Scientist: The target is a pyridoxamine 5'-phosphate oxidase N-terminal domain-containing protein from Eubacteriales, and the binder is a nanobody.

The target sequence is: MKVLDEKVIDLLTKEPLWWLGTYSNEPNVVPVGFKEVAEDGTLIVGDVFLNHTLKNINENGKIVVTAGGSNGMVAYQIKGTAVHVTEGPYVEKYKKVAETMFKGQVSAKGALIITPEKVIVASPGPKNNMEM

The starting design is: QVKLQQSGGGLVQPGGSLRLSCAASESDYIIYLSGWYRQAPGNQRELVATIDMFGTLRYADSVKGRFTISRDNAKNTVYLQMNNLEPGDTAVYYCNLRVWLSFTNYAEYWGQGTQVTVSS

This is the structural model for those sequences.
């Protein structure tokens, strides 16, 4: 069963930001711009400034990715699990992009590898709150 | 204020090839997504291909294996290599760039359009 269909992937690609929800003793939500959908449907986030998000992920591995609203009223919640990595090809890619973008002043310190498990529609209309 | 200049369209026989180019003016803005769209008469504009700032590619099913999107960062130019063209590929092709204006704001820019006509 495909977790992300093409409409969800299209929206995730076009949105300038994703919003990452995590929790431990309290909820935490942060925006991220270093983000991509891998060919296998994994969501990748470059880690430049993450802090409490990493602590929460290290504790329980749970995450929600929310995106939408920049180009109409369509949005999704993508619930899943995340691991934080500090080496590997995604980390090297994001270091390179961050160094170019910020002219060497800032770099990535890792990446989140997010496995989607559930997609929930968060849009006005009859499909709102439906699992896809 | 990004200005887009498209080139490379034209008339071609079925099975032929064309390469479309879309040059962006220099700017301090960060381009997070580049893409090609097309619109045939009477139809809605549809996605053909995208490439993001990390190099991740996405293609419409109808063009997979035949079209290739690429980017030359030094020339600030996005390309669409179109091989094995079919009459159904006839359309006006538009390049599209999405840029960050700030951390929370973005802008979208469209090229002027390039006609591609595939006819026997």
């Amino acid at each position: 069963m495909k977790v992300l269909d093409e409409k969800v992937i299209d929206l995730l690609t076009k949105e300038p930001l994703w919003w990452l929800g995590t929790y431990s003793n309290e909820p935490n939500v942060v925006p991220v711009g270093f983000k991509e959908v891998a060919e296998d449907g994994t969501l990748i986030v470059g880690d430049v400034f993450l802090n409490h998000t990493l602590k929460n992920i290290n504790e329980n591995g749970k995450i929600v990715v929310t995106a939408g609203g920049s180009n109409g009223m369509v949005a999704y919640q993508i619930k899943g699990t995340a691991v934080h990595v500090t080496e590997g090809p995604y980390v090297e890619k994001y270091k390179k992009v961050a160094e170019t973008m910020f002219k060497g002043q800032v770099s990535a310190k890792g990446a989140l590898i997010i496995t989607p498990e559930k997609v929930i529609v968060a849009s006005p209309g009859p499909k709102n709150n439906m699992e896809m | 204020q990004v200005k887009l200049q498209q080139s490379g369209g034209g008339l071609v026989q079925p099975g032929g090839s064309l390469r479309l180019s879309c040059a962006a003016s220099e700017s301090d803005y960060i381009i997070y997504l580049s893409g090609w769209y097309r619109q045939a008469p009477g139809n809605q504009r549809e996605l053909v291909a995208t490439i993001d700032m990390f190099g991740t590619l996405r293609y419409a099913d109808s063009v997979k294996g035949r079209f290739t999107i690429s980017r030359d960062n030094a020339k600030n130019t996005v390309y669409l290599q179109m091989n094995n063209l079919e009459p159904g590929d006839t359309a006006v092709y538009y390049c599209n760039l999405r840029v960050w204006l700030s951390f929370t704001n973005y802008a979208e820019y469209w090229g002027q359009g390039t006609q591609v006509t595939v006819s026997s």

How does it sit on the target?

Colleague: It has no reliable placement. All structures and changes in binding here come from computation, not measurement. Residue numbers run sequentially along each chain, without an antibody numbering scheme. Each variant is built on the best design so far, the reference, and compared with it.

Scientist: What about the binder substitutions Y32F/Y106H, in CDR1 and CDR3?

Colleague: Neither tyrosine has contacts we can trust. Together the substitutions are expected to hurt. The placement stays uncertain, so there is no structural explanation.

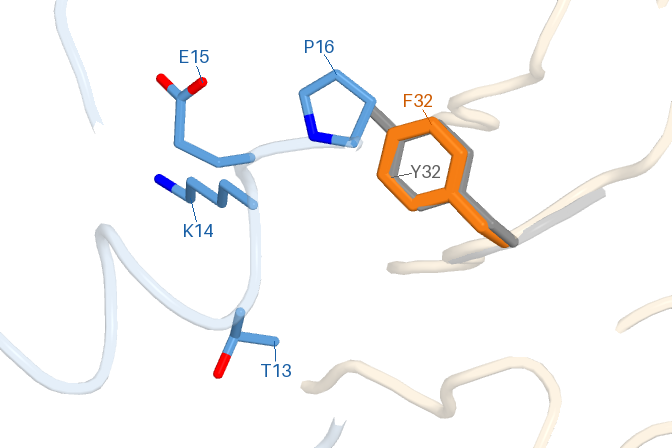
Y32F near target T13, K14, E15 and P16, with the old side chain gray, the new one orange and target residues blue. Each close-up shows one of several predicted models, with close polar atoms joined by dashes; the discussion ignores those that don't recur across predictions.

Scientist: And Y32F by itself?

Colleague: That only removes a hydroxyl, whose partners are unknown. It is also expected to hurt, and the nanobody still finds no settled position. The start remains the reference.

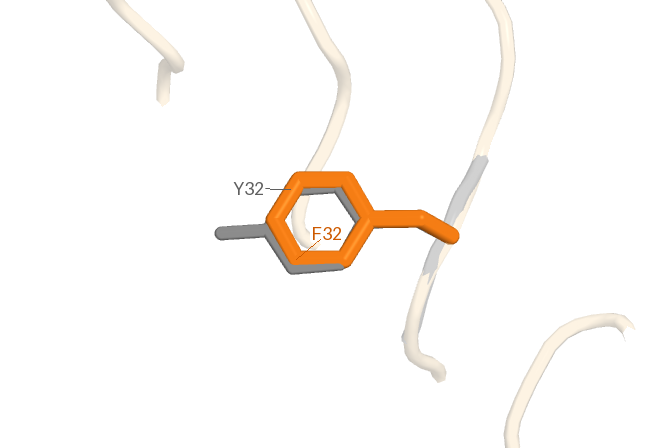
Y32F, with the old binder laid onto the new pose and no target residue near enough to draw.

Scientist: How does Y32F/D52N fare?

Colleague: This also neutralizes an aspartate in CDR2, again with no dependable contacts beforehand. The pair is expected to help greatly and becomes the reference. A defined pose appears, with binder F32 against target E15 and P16, and binder N52 hydrogen-bonded to target E36.

Since Y32F alone hurts, D52N makes the difference in this background. An aspartate would probably repel that glutamate, whereas an amide can donate a hydrogen bond to it. Whether Y32F is needed as well is unknown.

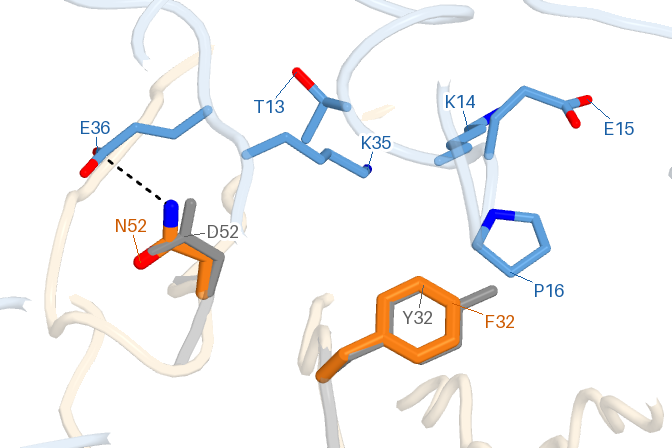
Y32F/D52N beside target T13, K14, E15, P16, K35 and E36.

Scientist: What happens with R98Q, in CDR3?

Colleague: Binder R98 lies against target K14, bringing two positive charges close. The neutral glutamine is expected to hurt badly, and the pose becomes unreliable, so arginine stays. Its packing may be worth more than the repulsion costs, or it may support the loop. Nearby like charges do not by themselves make a residue dispensable.

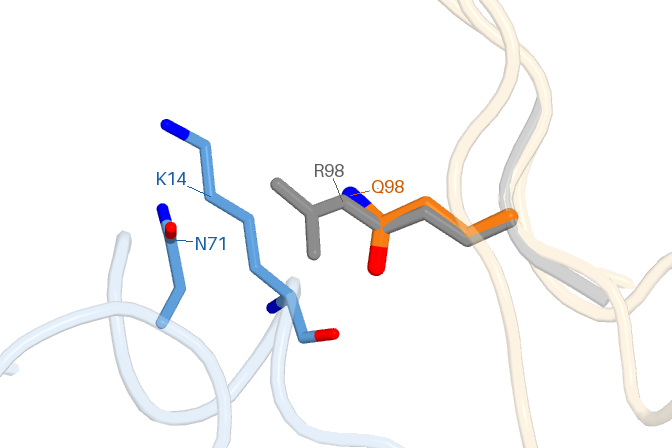
R98Q laid onto the earlier design's pose, near target K14 and N71.

Scientist: What does Y106H do on this reference?

Colleague: Binder Y106 rests on P16 and L17, in a target loop. Histidine is expected to help, and it is carried forward. It still touches target P16 but no longer L17, so the contacts do not explain the gain.

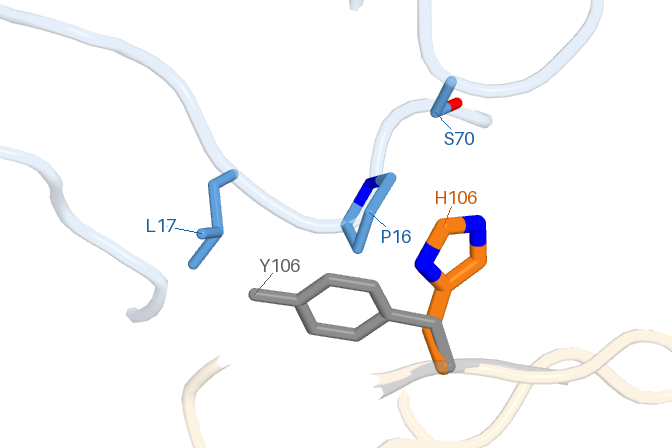
Y106H with target P16, L17 and S70.

Scientist: And N52Q, which lengthens the amide side chain by one carbon?

Colleague: Binder N52 has that hydrogen bond to target E36. The prediction is that glutamine helps, making Y32F/D52Q/Y106H the reference. Binder Q52 fits against target T13, E36 and V37 and hydrogen-bonds to the V37 backbone. The backbones of binder F54 and T56 also gain hydrogen bonds to target E36, although binder F103 leaves target P31. The extra reach seems to let CDR2 settle more fully against this strand.

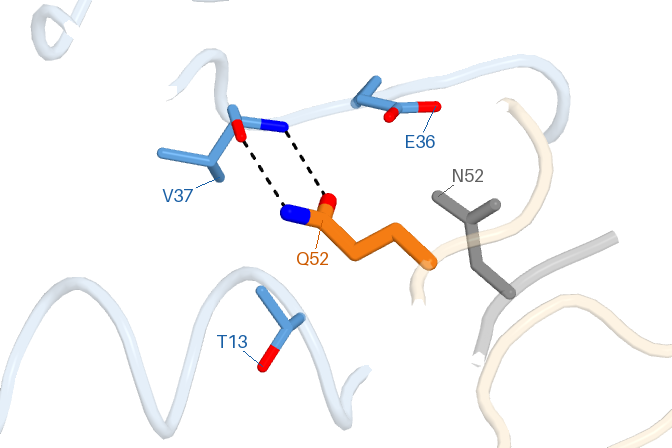
N52Q among target T13, E36 and V37.

Scientist: How about L33F/Q52P?

Colleague: Binder L33, in CDR1, touches target T13 and K14, while Q52 makes the contacts just described. This variant is expected to hurt severely and is dropped. Binder F33 keeps the leucine's partners, and binder Y37 gains a hydrogen bond to target K14. But the proline reaches only target T13, and binder F54 and T56 lose their hydrogen bonds to target E36. Proline cannot donate a hydrogen bond and restricts the backbone, so it may disrupt CDR2, though this variant cannot separate the two substitutions.

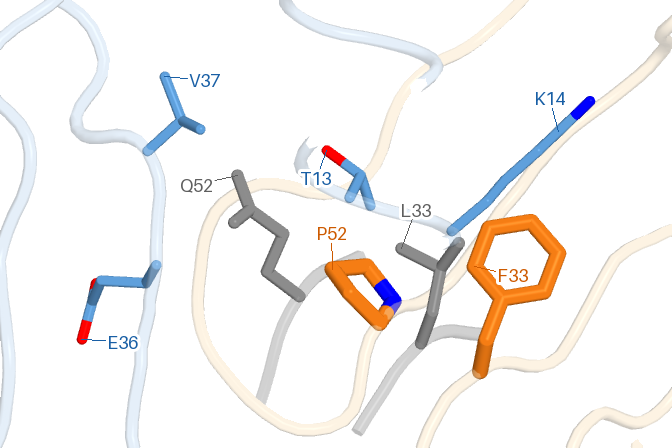
L33F/Q52P with target T13, K14, E36 and V37.

Scientist: What comes of I31T/L57K?

Colleague: Binder I31, in CDR1, has no consistent target contact, and binder L57, in CDR2, only grazes target E39. Predicted binding is about the same, so the reference stands. The threonine is equally uninvolved, and the lysine merely brushes that glutamate, probably too loosely for the opposite charges to matter. Elsewhere, binder W100 gains contact with target F34, and binder R58 loses its packing against target D10.

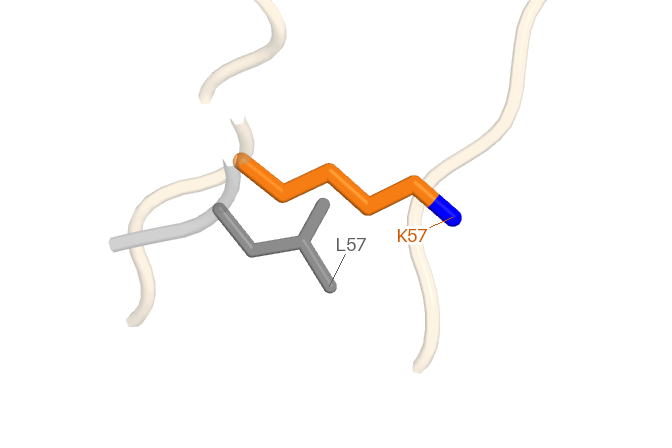
L57K, with no target residue close enough to show.

Scientist: And L33F alone?

Colleague: The leucine sits against target T13 and K14. Replacing it is expected to hurt, so it stays. Phenylalanine touches the same residues, and binder Y37 again bonds to target K14, but binder R58 loses its packing and salt bridge with target D10. The bulkier ring may shift the nanobody on this helix. The setback is smaller than with L33F/Q52P, suggesting that the proline adds harm of its own.

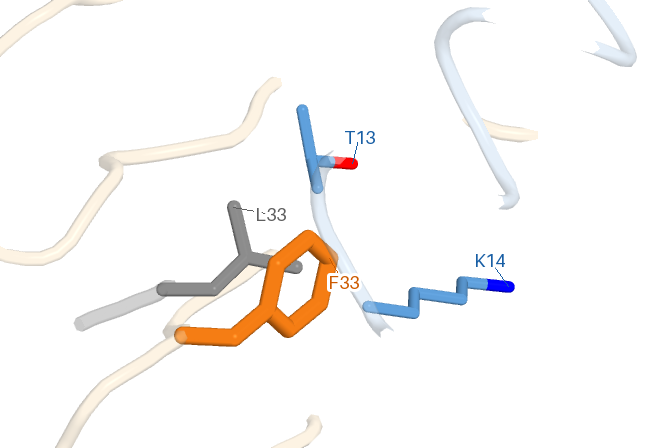
L33F beside target T13 and K14.

Scientist: What about R58H, in CDR2?

Colleague: Binder R58 forms salt bridges with target E6 and D10, hydrogen-bonds to the E6 backbone, and lies along I9 and D10. Histidine is expected to hurt and is not kept. It retains only the contact with target I9. Binder Y37 and L47 pick up target D10, and binder M53 meets target V97, but the backbone bonds from binder F54 and T56 to target E36 disappear. A shorter, mostly neutral side chain probably cannot span the helix's acidic residues as arginine does.

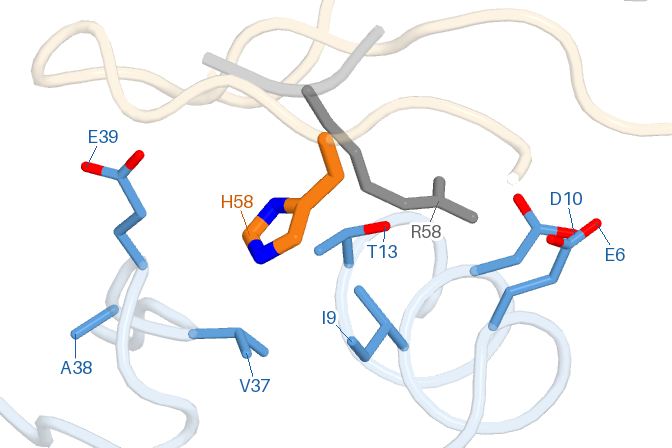
R58H with target E6, I9, D10, T13, V37, A38 and E39.

Scientist: How does F54E turn out?

Colleague: Binder F54 nestles among target E36, K93, Y94 and V97, and its backbone hydrogen-bonds to E36 and K93. Glutamate is expected to hurt a great deal, leaving no trustworthy pose, so the reference holds. The likely cause is that it removes a broad hydrophobic surface while placing a negative charge beside target E36.

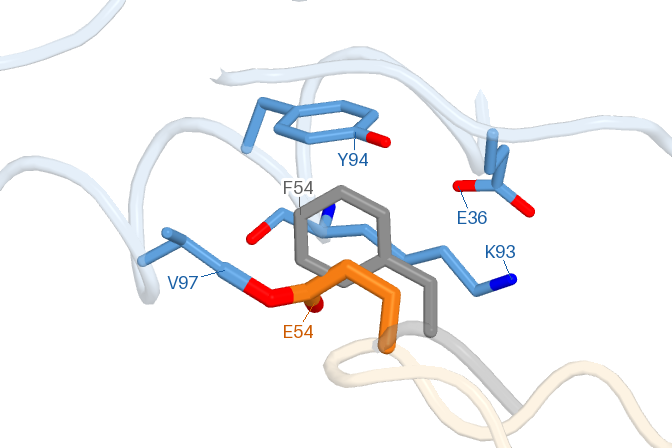
F54E among target E36, K93, Y94 and V97.

Scientist: And W100M, in CDR3?

Colleague: Binder W100 covers target P16 and L17. Little change in binding is expected, and tryptophan stays. Methionine touches only P16 of that pair, but binder F103 now meets target L17 and P31, and the binder M53 backbone bonds to target E36. These gains may offset the lost ring.

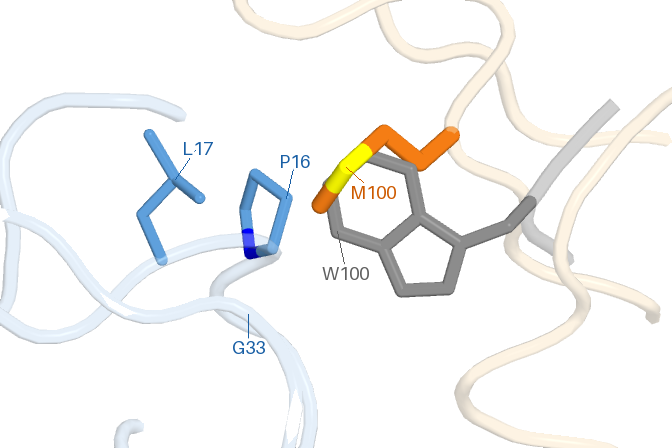
W100M near target P16, L17 and G33.

Scientist: What does H106W do?

Colleague: Binder H106 leans on target P16. The substitution is expected neither to help nor to hurt appreciably, so histidine remains. Tryptophan has the same partner, binder M53 gains contact with target V97, and the charge of binder R98 is no longer close to target K14. The larger ring apparently finds little more to hold.

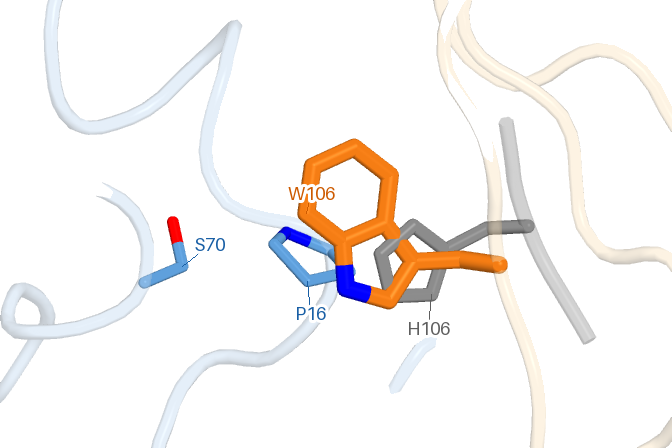
H106W next to target P16 and S70.

Scientist: How about T56R, in CDR2?

Colleague: Binder T56 hydrogen-bonds to target E36 through both backbone and side chain, and sits against target E36, A38 and E39. Arginine is expected to hurt sharply and is set aside. It makes a salt bridge with target E36 and still touches A38, but comes near the positive target K93. Binder Q52 also loses its packing against target E36 and V37, and binder F54 loses its backbone bond to E36. The salt bridge probably cannot repay the repulsion and the disturbance to a closely fitted loop.

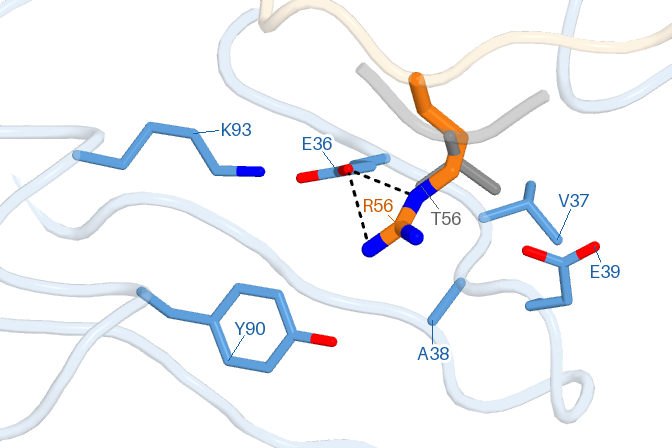
T56R with target E36, V37, A38, E39, Y90 and K93.

Scientist: What happens with W100L?

Colleague: The tryptophan's partners are again target P16 and L17. Predicted binding hardly moves, and the reference is unchanged. Leucine keeps target P16 while binder F103 takes up L17. Binder F32 and F54 also gain contacts with target K14 and I44, respectively. As with methionine, a smaller hydrophobic side chain seems sufficient when a neighbor fills in.

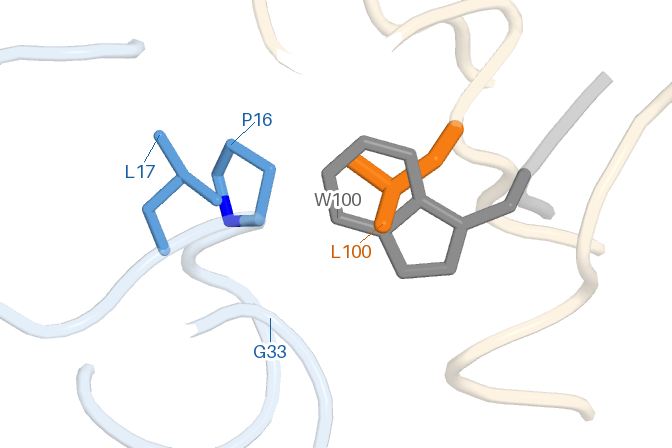
W100L near target P16, L17 and G33.

Scientist: And L33F/H106F?

Colleague: Binder L33 contacts target T13 and K14, and binder H106 contacts target P16. This combination is expected to hurt and is not adopted. Both new rings keep those partners, and binder F106 adds target S70. Binder Y37 bonds to target K14 and the charge of binder R98 no longer sits near that lysine, but binder R58 loses packing against target D10. The result resembles L33F alone, which suggests that L33F is the burden and H106F does not rescue it.

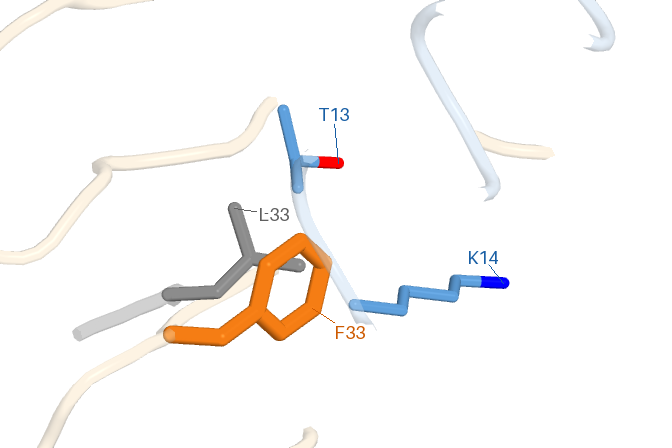
L33F with target T13 and K14.

Scientist: Which design comes out best overall?

Colleague: The one carrying Y32F/D52Q/Y106H. It is predicted to bind far better than the start, with moderate confidence in the modelled interface.

Its sequence is: QVKLQQSGGGLVQPGGSLRLSCAASESDYIIFLSGWYRQAPGNQRELVATIQMFGTLRYADSVKGRFTISRDNAKNTVYLQMNNLEPGDTAVYYCNLRVWLSFTNHAEYWGQGTQVTVSS

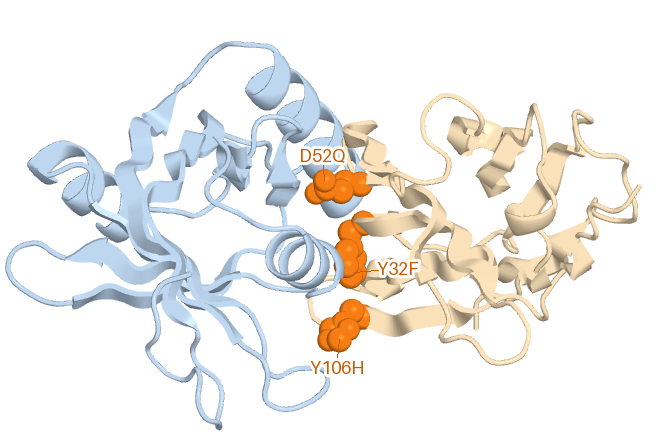
The whole final complex, with the target pale blue, the binder pale orange and side chains that differ from the start as orange spheres.

Scientist: So what does this target want from a binder?

Colleague: The predictions favor a CDR2 fitted closely around target E36 and V37. On the binder, that means a neutral amide at 52, preferably glutamine, which reaches the strand's backbone. It also means a hydrophobic ring at 54 against the target helix bearing Y94 and V97, a small hydrogen-bonding threonine at 56, and arginine at 58 to pair with target E6 and D10.

The other loops mainly cover target T13 through L17. There the favored binder has phenylalanine at 32, leucine at 33 and arginine at 98, which in the final model also hydrogen-bonds to the backbone of target K14. Binder I30 and F103 add hydrophobic contacts with target M101 and F102, respectively. Binder position 100 accepts tryptophan, methionine or leucine, 106 does about equally well with histidine or tryptophan, and 31 and 57 tolerate the polar pair tried.

In the binder, the predictions argue against acidic residues at 52 or 54, proline at 52, phenylalanine at 33, arginine at 56, histidine at 58 and glutamine at 98. They favor preserving the packing and hydrogen bonds around target E36 over adding a salt bridge that disturbs them.